# Mutating a nanobody against SecB

The target is the preprotein translocase subunit SecB: MNVIGFNFTKIEASRSQEFKPGFTITTDIEFTDVREHALDVLKDGQAMIVSFLYRINYKDKKKDIATVYFEGDITLSVSKEEAKDITKQWKKRKLPNSFKIPFFNLILKKCTPKALIIEEDIGIPNHLPLPKIGPGQAPQEDEE

The starting binder is a nanobody: EVQLVESGGGLVQAGGSLRLSCVASGIRRVNGMRAWYRQPPGNERDWVATIFSDFTDYADSVKGRFTVSRDNAKNTLYLQMNSLEPEDTATYYCWDKFNGIWGQGTLVTVSS

Predicted complex (target, then binder):
Amino acid sequence: MNVIGFNFTKIEASRSQEFKPGFTITTDIEFTDVREHALDVLKDGQAMIVSFLYRINYKDKKKDIATVYFEGDITLSVSKEEAKDITKQWKKRKLPNSFKIPFFNLILKKCTPKALIIEEDIGIPNHLPLPKIGPGQAPQEDEE
Amino acid sequence: EVQLVESGGGLVQAGGSLRLSCVASGIRRVNGMRAWYRQPPGNERDWVATIFSDFTDYADSVKGRFTVSRDNAKNTLYLQMNSLEPEDTATYYCWDKFNGIWGQGTLVTVSS
Repeated sequence: MNVIGFNFTKIEASRSQEFKPGFTITTDIEFTDVREHALDVLKDGQAMIVSFLYRINYKDKKKDIATVYFEGDITLSVSKEEAKDITKQWKKRKLPNSFKIPFFNLILKKCTPKALIIEEDIGIPNHLPLPKIGPGQAPQEDEE
Repeated sequence: EVQLVESGGGLVQAGGSLRLSCVASGIRRVNGMRAWYRQPPGNERDWVATIFSDFTDYADSVKGRFTVSRDNAKNTLYLQMNSLEPEDTATYYCWDKFNGIWGQGTLVTVSS
């Protein structure tokens, strides 16, 4: 399986004036469509498009107070056997974990930096902790 | 203060069940990447299960017996352990990837 394209198709963000301490954050990735793409230039495989959404939602109790939302398409070249397996599982609205993991990682790689920038632009707290330095402490970071 | 606290460990006979809990405090992302690890006595920490959004994955040794889940409203991660074997004896740890923190662990002992 080879990723041959990645395109955002929607970028949206909003915030409420009622942004208060005590909010929670969710990050969701969903696959919304899987389809074959007829590309005569692919000599040794089948082109496929996987559509996704990426949503960061900030909630105060039950109320949505900010959202960062992306939609996009991943274009991939797969074997005909892989294409049949993906298509069969997608009829049940599933994807094999062997494909979901690379797709999640790609979506996170492309979406996370853009989301962090947008959060700064609209003045909401980042959805991930950023490294910071304190007096007499070693820097703390998440590891990939 | 950011912390994870595990509970629900104990002594159980082989074939029994336990449900572990991991309560997160000070962590705003309630559905972030979290995992269960276990450390058998005298051994290294082994991965057990991961949850992120609606994605779950399991080590081969626990597939079909263990289920990871969470309650976002309580910021709590669960591990349902069924059909326990003596080889499941370990200290079980909760881990939050993005904060890079571990809980202090809860001991599970499975007797034959």

The site comprises a target strand, T24 to I29, the loop residue F23 just before it, a helix bearing I101, F104 and L108, and loops around L128 and D142. The binder's CDR1 loop runs along the strand, CDR2 reaches both strand and helix, and CDR3 meets target L128 and D142. Residues are numbered sequentially along each chain, not by an antibody scheme.

Each mutant is compared with the template, the best design so far. All structures and binding effects here are computed predictions, not laboratory measurements.

## N31I + F52I

Q: What happens when isoleucine replaces both N31 in CDR1 and F52 in CDR2?

A: The modelled interface deteriorates sharply, and no reliable pose emerges. In the template, N31 hydrogen-bonds to target D28 and the T27 backbone, while F52 rests against target I29 and L108. Isoleucine offers neither an amide nor a ring, so either mutation could be responsible.

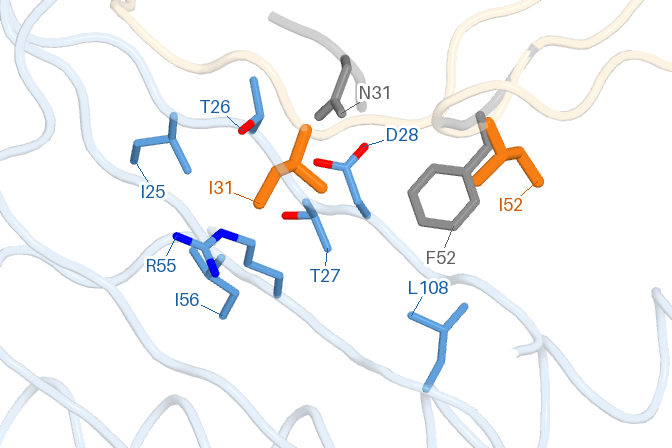
N31I + F52I is laid onto the template's pose, with old side chains gray, new ones orange and target residues, including T27, D28 and L108, blue. The close-ups each come from a single predicted structure, whose polar contacts are dashed; a bond that most other predictions lack is treated as absent in the text.

## D54S

Q: What does exchanging an acid for a hydroxyl, D54S, do in CDR2?

A: It improves the modelled interface. D54 has no steady partner, whereas S54 hydrogen-bonds to the backbone of target I29. Binder S53 also bonds there, giving up target D28, and binder R29 loses its bond to target T27. Serine can donate a hydrogen bond where a charged aspartate cannot, which may suit this strand. D54S is carried forward.

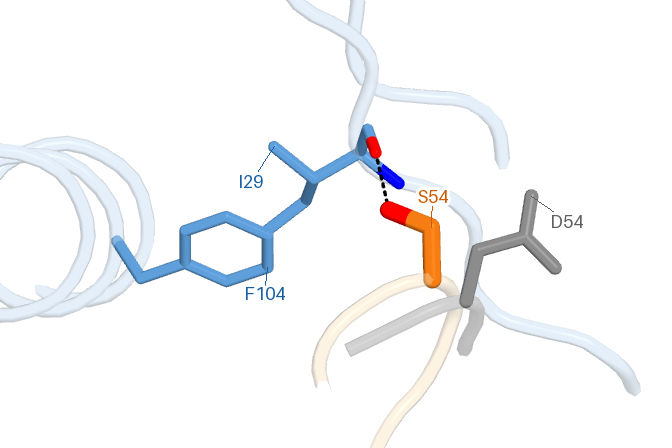
D54S is shown with target I29 and F104.

## F52Y

Q: How does the binder respond to the added hydroxyl of F52Y?

A: The modelled interface deteriorates. F52 lies against target F104 and L108, and burying a hydroxyl among these hydrophobic residues may be costly. That remains an inference, because the mutant cannot be placed with confidence.

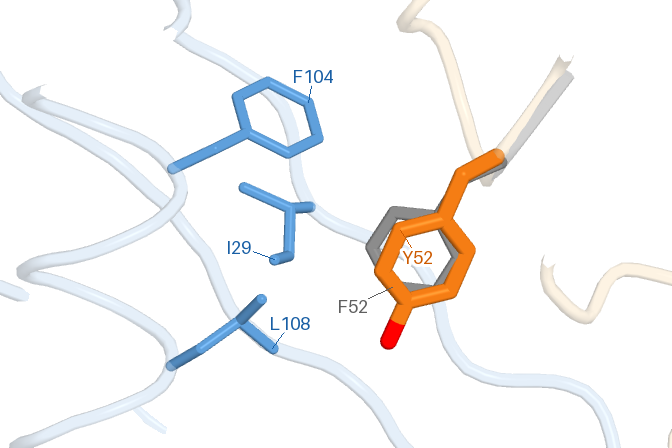
F52Y is shown with target I29, F104 and L108.

## R29G + G100K

Q: What follows from pairing R29G in CDR1 with G100K in CDR3?

A: The modelled interface improves greatly. R29 lies against target I25, H127 and L128, while G29 only grazes I25. Binder G100 has no steady contact by now, but its replacement lysine forms a salt bridge with target D142. Binder F52 also gains contact with target T27. The new charge pair, the removal of a bulky arginine, or both may help. Both mutations enter the template.

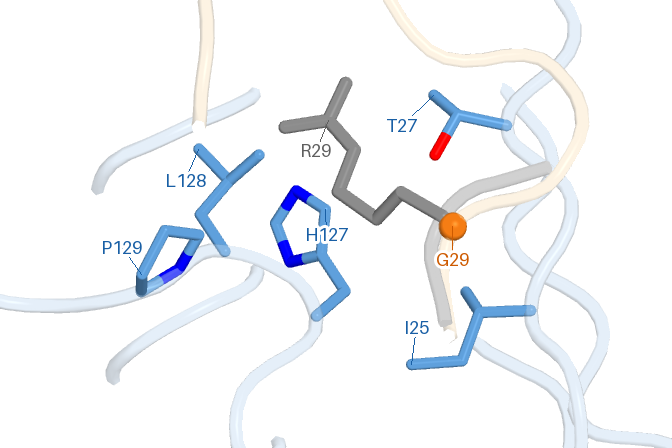
R29G is shown with target I25, T27, H127, L128 and P129.

## K97E

Q: What comes of reversing a CDR3 charge with K97E?

A: The modelled interface deteriorates. K97 brushes target E144, E97 finds no lasting partner, and binder S54 loses its bond to the target I29 backbone. Repulsion from the target's acidic tail is possible, but so faint a contact is weak evidence.

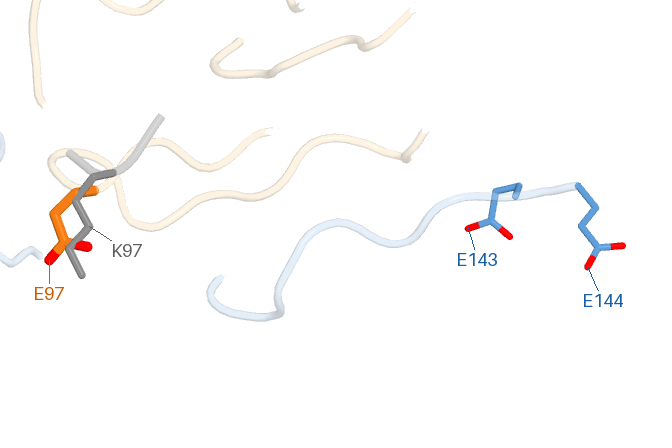
K97E is shown with target E143 and E144.

## T56I

Q: Does T56I, in CDR2, make a difference?

A: Yes, the modelled interface deteriorates. Neither side chain steadily touches the target, yet the pose shifts. Binder R28 loses its hold on target F23 and its backbone bond to target I25, while binder N31 gains a backbone bond to I25. The contacts do not explain why the binder moves.

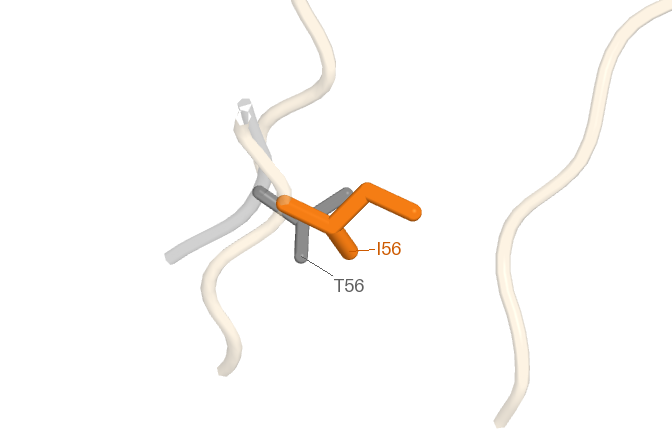
T56I is shown with no target residue near enough to draw.

## G29H

Q: What if G29H puts a ring into CDR1?

A: The modelled interface improves. Where glycine only grazes target I25, histidine nestles against target I25, T26, T27 and H127 and hydrogen-bonds to T27, although binder R28 loses its packing against I25. A compact polar ring seems to suit this partly polar surface. H29 joins the template.

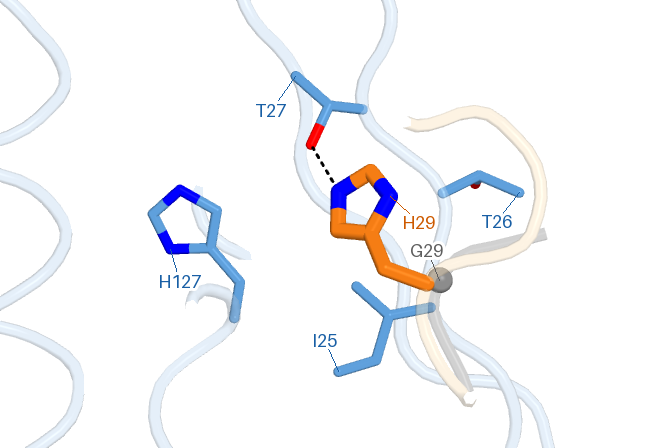
G29H is shown with target I25, T26, T27 and H127.

## H29L

Q: How does leucine compare at that binder position, in H29L?

A: The modelled interface deteriorates severely, leaving no trustworthy pose. Leucine is similar in size to histidine, but it is not flat and its side chain cannot hydrogen-bond to target T27. Hydrophobic bulk alone is apparently a poor substitute.

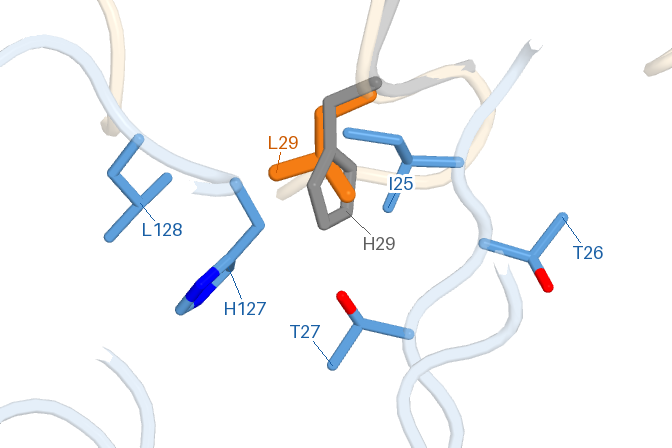
H29L is shown with target I25, T26, T27, H127 and L128.

## S53P

Q: What does stiffening CDR2 with S53P do?

A: It brings a large deterioration in the modelled interface. S53 hydrogen-bonds to the target backbone at T27 and I29, whereas proline, which has no donor, merely leans on T27. CDR1 changes too: H29 trades its packing against target T27 and H127 for a bond to the H127 backbone, and binder N31 loses its bond to target D28. Lost bonds and a constrained loop may both contribute.

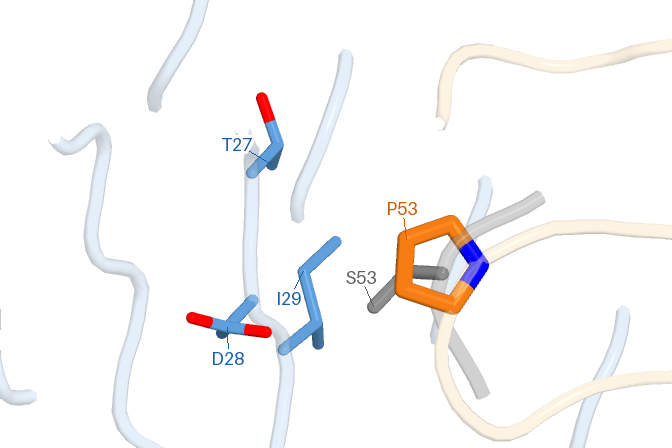
S53P is shown with target T27, D28 and I29.

## K97E on the H29 template

Q: How does K97E behave now that the binder carries H29?

A: The modelled interface is essentially unchanged, and the template keeps K97. Neither lysine nor glutamate holds a target contact here. The earlier penalty therefore seems to depend on context, rather than on a fixed need for positive charge.

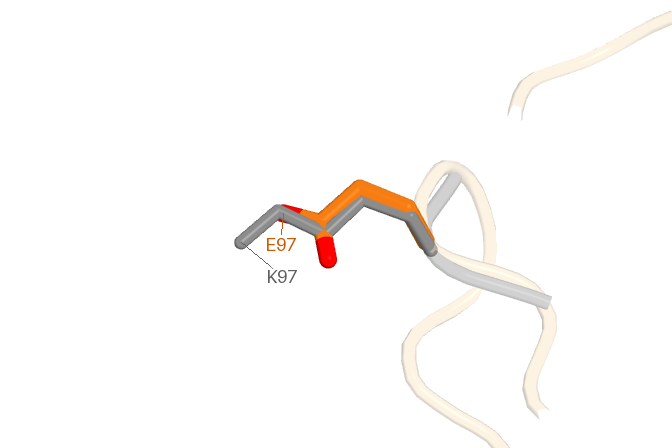
K97E is shown with no target residue within drawing distance.

## N31D + N99R

Q: What happens when two binder asparagines take on charge, in N31D + N99R?

A: The modelled interface deteriorates markedly. D31 keeps the contacts with target T26 and T27 but loses the bond to target D28, plausibly because the acids repel. R99 rests on target P129, where N99 only skims P129 and D142. Binder H29 also loses packing against target T27 and H127, as does binder F55 against target K100. Neither mutation can be blamed alone.

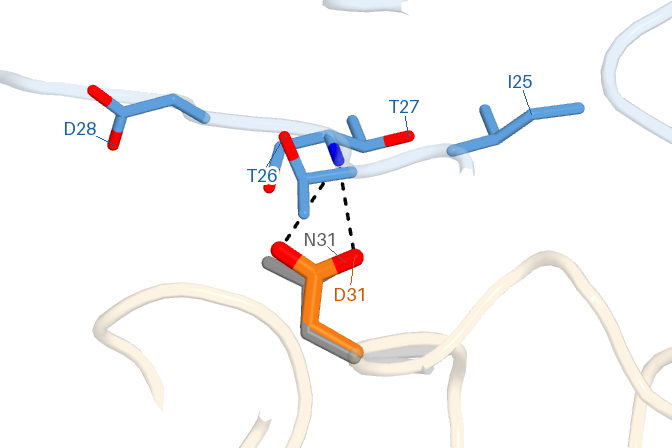
N31D is shown with target I25, T26, T27 and D28.

## N99K

Q: And what does N99K do by itself in CDR3?

A: The modelled interface deteriorates. In place of asparagine's faint contacts, K99 hydrogen-bonds to the backbone of target D142. Binder K100 gains a salt bridge with target E141, and binder R28 reaches target E144. These gains leave the outcome unexplained: extra contacts do not guarantee a better design.

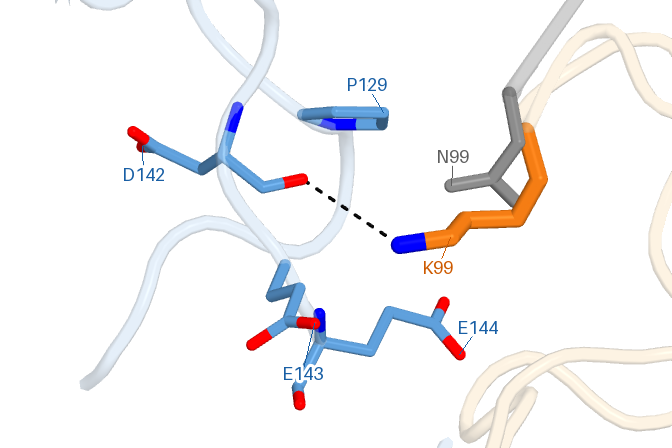
N99K is shown with target P129, D142, E143 and E144.

## H29F + F52Y

Q: How does the binder fare with two different rings, H29F + F52Y?

A: Its modelled interface deteriorates steeply, and the pose becomes uncertain. Phenylalanine cannot reproduce histidine's bond to target T27, and tyrosine adds polarity where F52 meets target T27, I29, F104 and L108. F52Y is unfavorable alone in an earlier template, so the share due to H29F is unclear.

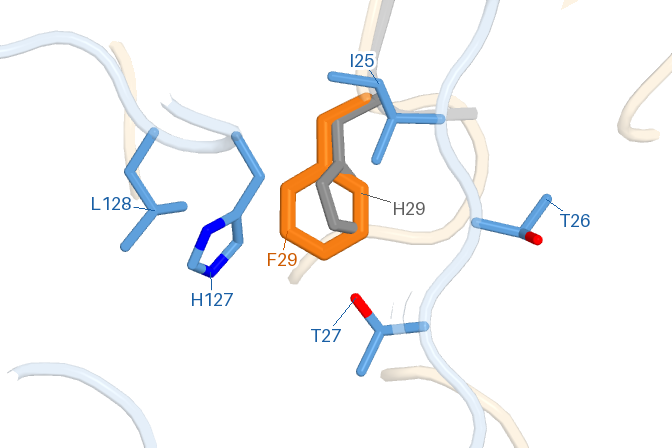
H29F is shown with target I25, T26, T27, H127 and L128.

## R28I + F98V

Q: What do branched side chains bring to CDR1 and CDR3, in R28I + F98V?

A: The modelled interface deteriorates greatly. I28 touches target F23 and I25 and keeps the backbone pairing with I25, but lacks arginine's bond to the F23 backbone. V98 still meets target L128 and adds P129, while binder H29 loses packing against target T27 and H127. The CDR1 losses may matter, but the two mutations' effects cannot be separated.

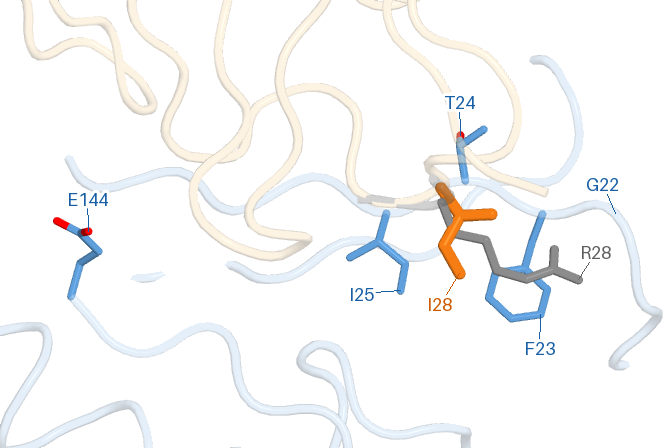
R28I is shown with target G22, F23, T24, I25 and E144.

## H29A

Q: What is the effect of a small CDR1 side chain, with H29A?

A: The modelled interface deteriorates. Alanine scarcely reaches target I25 and H127, the bond to target T27 disappears, and binder F52 loses contact with target I29. The penalty is milder than with leucine, perhaps because a gap is easier to tolerate than ill-fitting bulk.

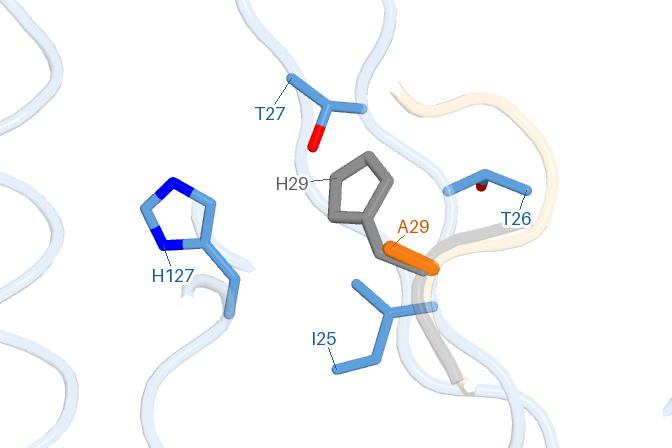
H29A is shown with target I25, T26, T27 and H127.

## F55Y

Q: What does a hydroxyl do on the other CDR2 phenylalanine, in F55Y?

A: Here the modelled interface deteriorates. F55 lies along the target helix at K100, I101 and F104, while Y55 retains only I101 and F104. The hydroxyl gains no hydrogen bond to the target, so it may add polarity without compensation.

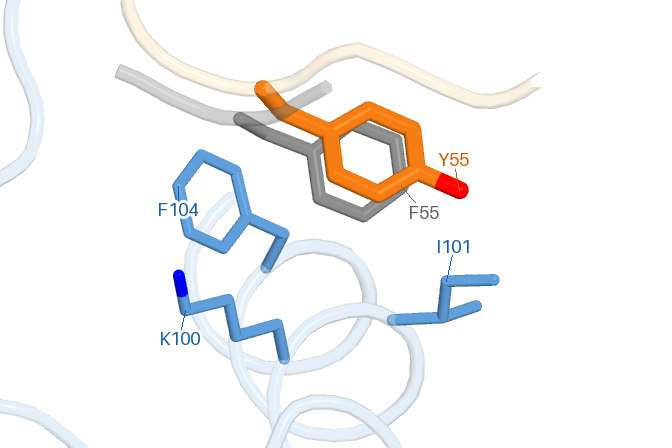
F55Y is shown with target K100, I101 and F104.

## R29H + D54S + G100K

The best design overall is: EVQLVESGGGLVQAGGSLRLSCVASGIRHVNGMRAWYRQPPGNERDWVATIFSSFTDYADSVKGRFTVSRDNAKNTLYLQMNSLEPEDTATYYCWDKFNKIWGQGTLVTVSS

It carries D54S, G100K and R29H, the last reached by way of glycine. Its modelled interface is confidently predicted and greatly improved over the start.

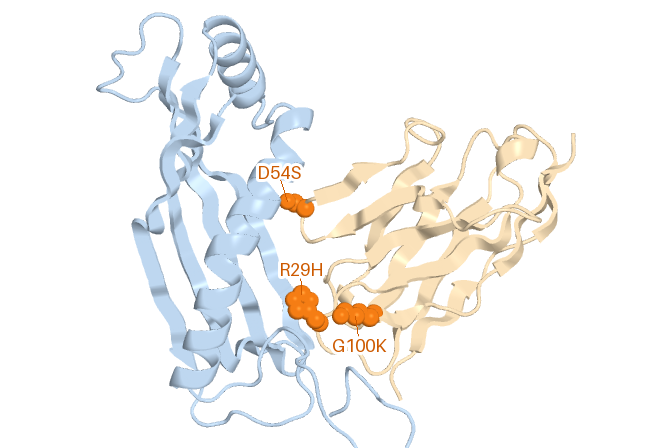
The whole final complex is shown with the target pale blue, the binder pale orange and the side chains changed by R29H + D54S + G100K as orange spheres.

## What SecB wants from a binder

The predictions favor a binder that hydrogen-bonds along the target strand. In CDR1, R28 holds target F23, the backbones of R28 and V30 pair with target I25, and the neutral N31 bonds to target T27 and D28. Binder position 29 favors histidine, which both packs and bonds. In CDR2, the small hydroxyl-bearing S53 and S54 engage the target backbone.

The hydrophobic surfaces are served by plain aromatic rings: binder F52 and F55 on the helix, and F98 on target L128. Lysine at binder position 100 may complement the acidic tail, although it is never tested alone and its salt bridge is not among the final design's main contacts.

In the binder, the predictions disfavor tyrosine at 52 or 55, proline at 53, leucine or alanine at 29, isoleucine at 56 and lysine at 99. They also suggest keeping R28, N31 and F98, though that evidence comes only from paired mutations.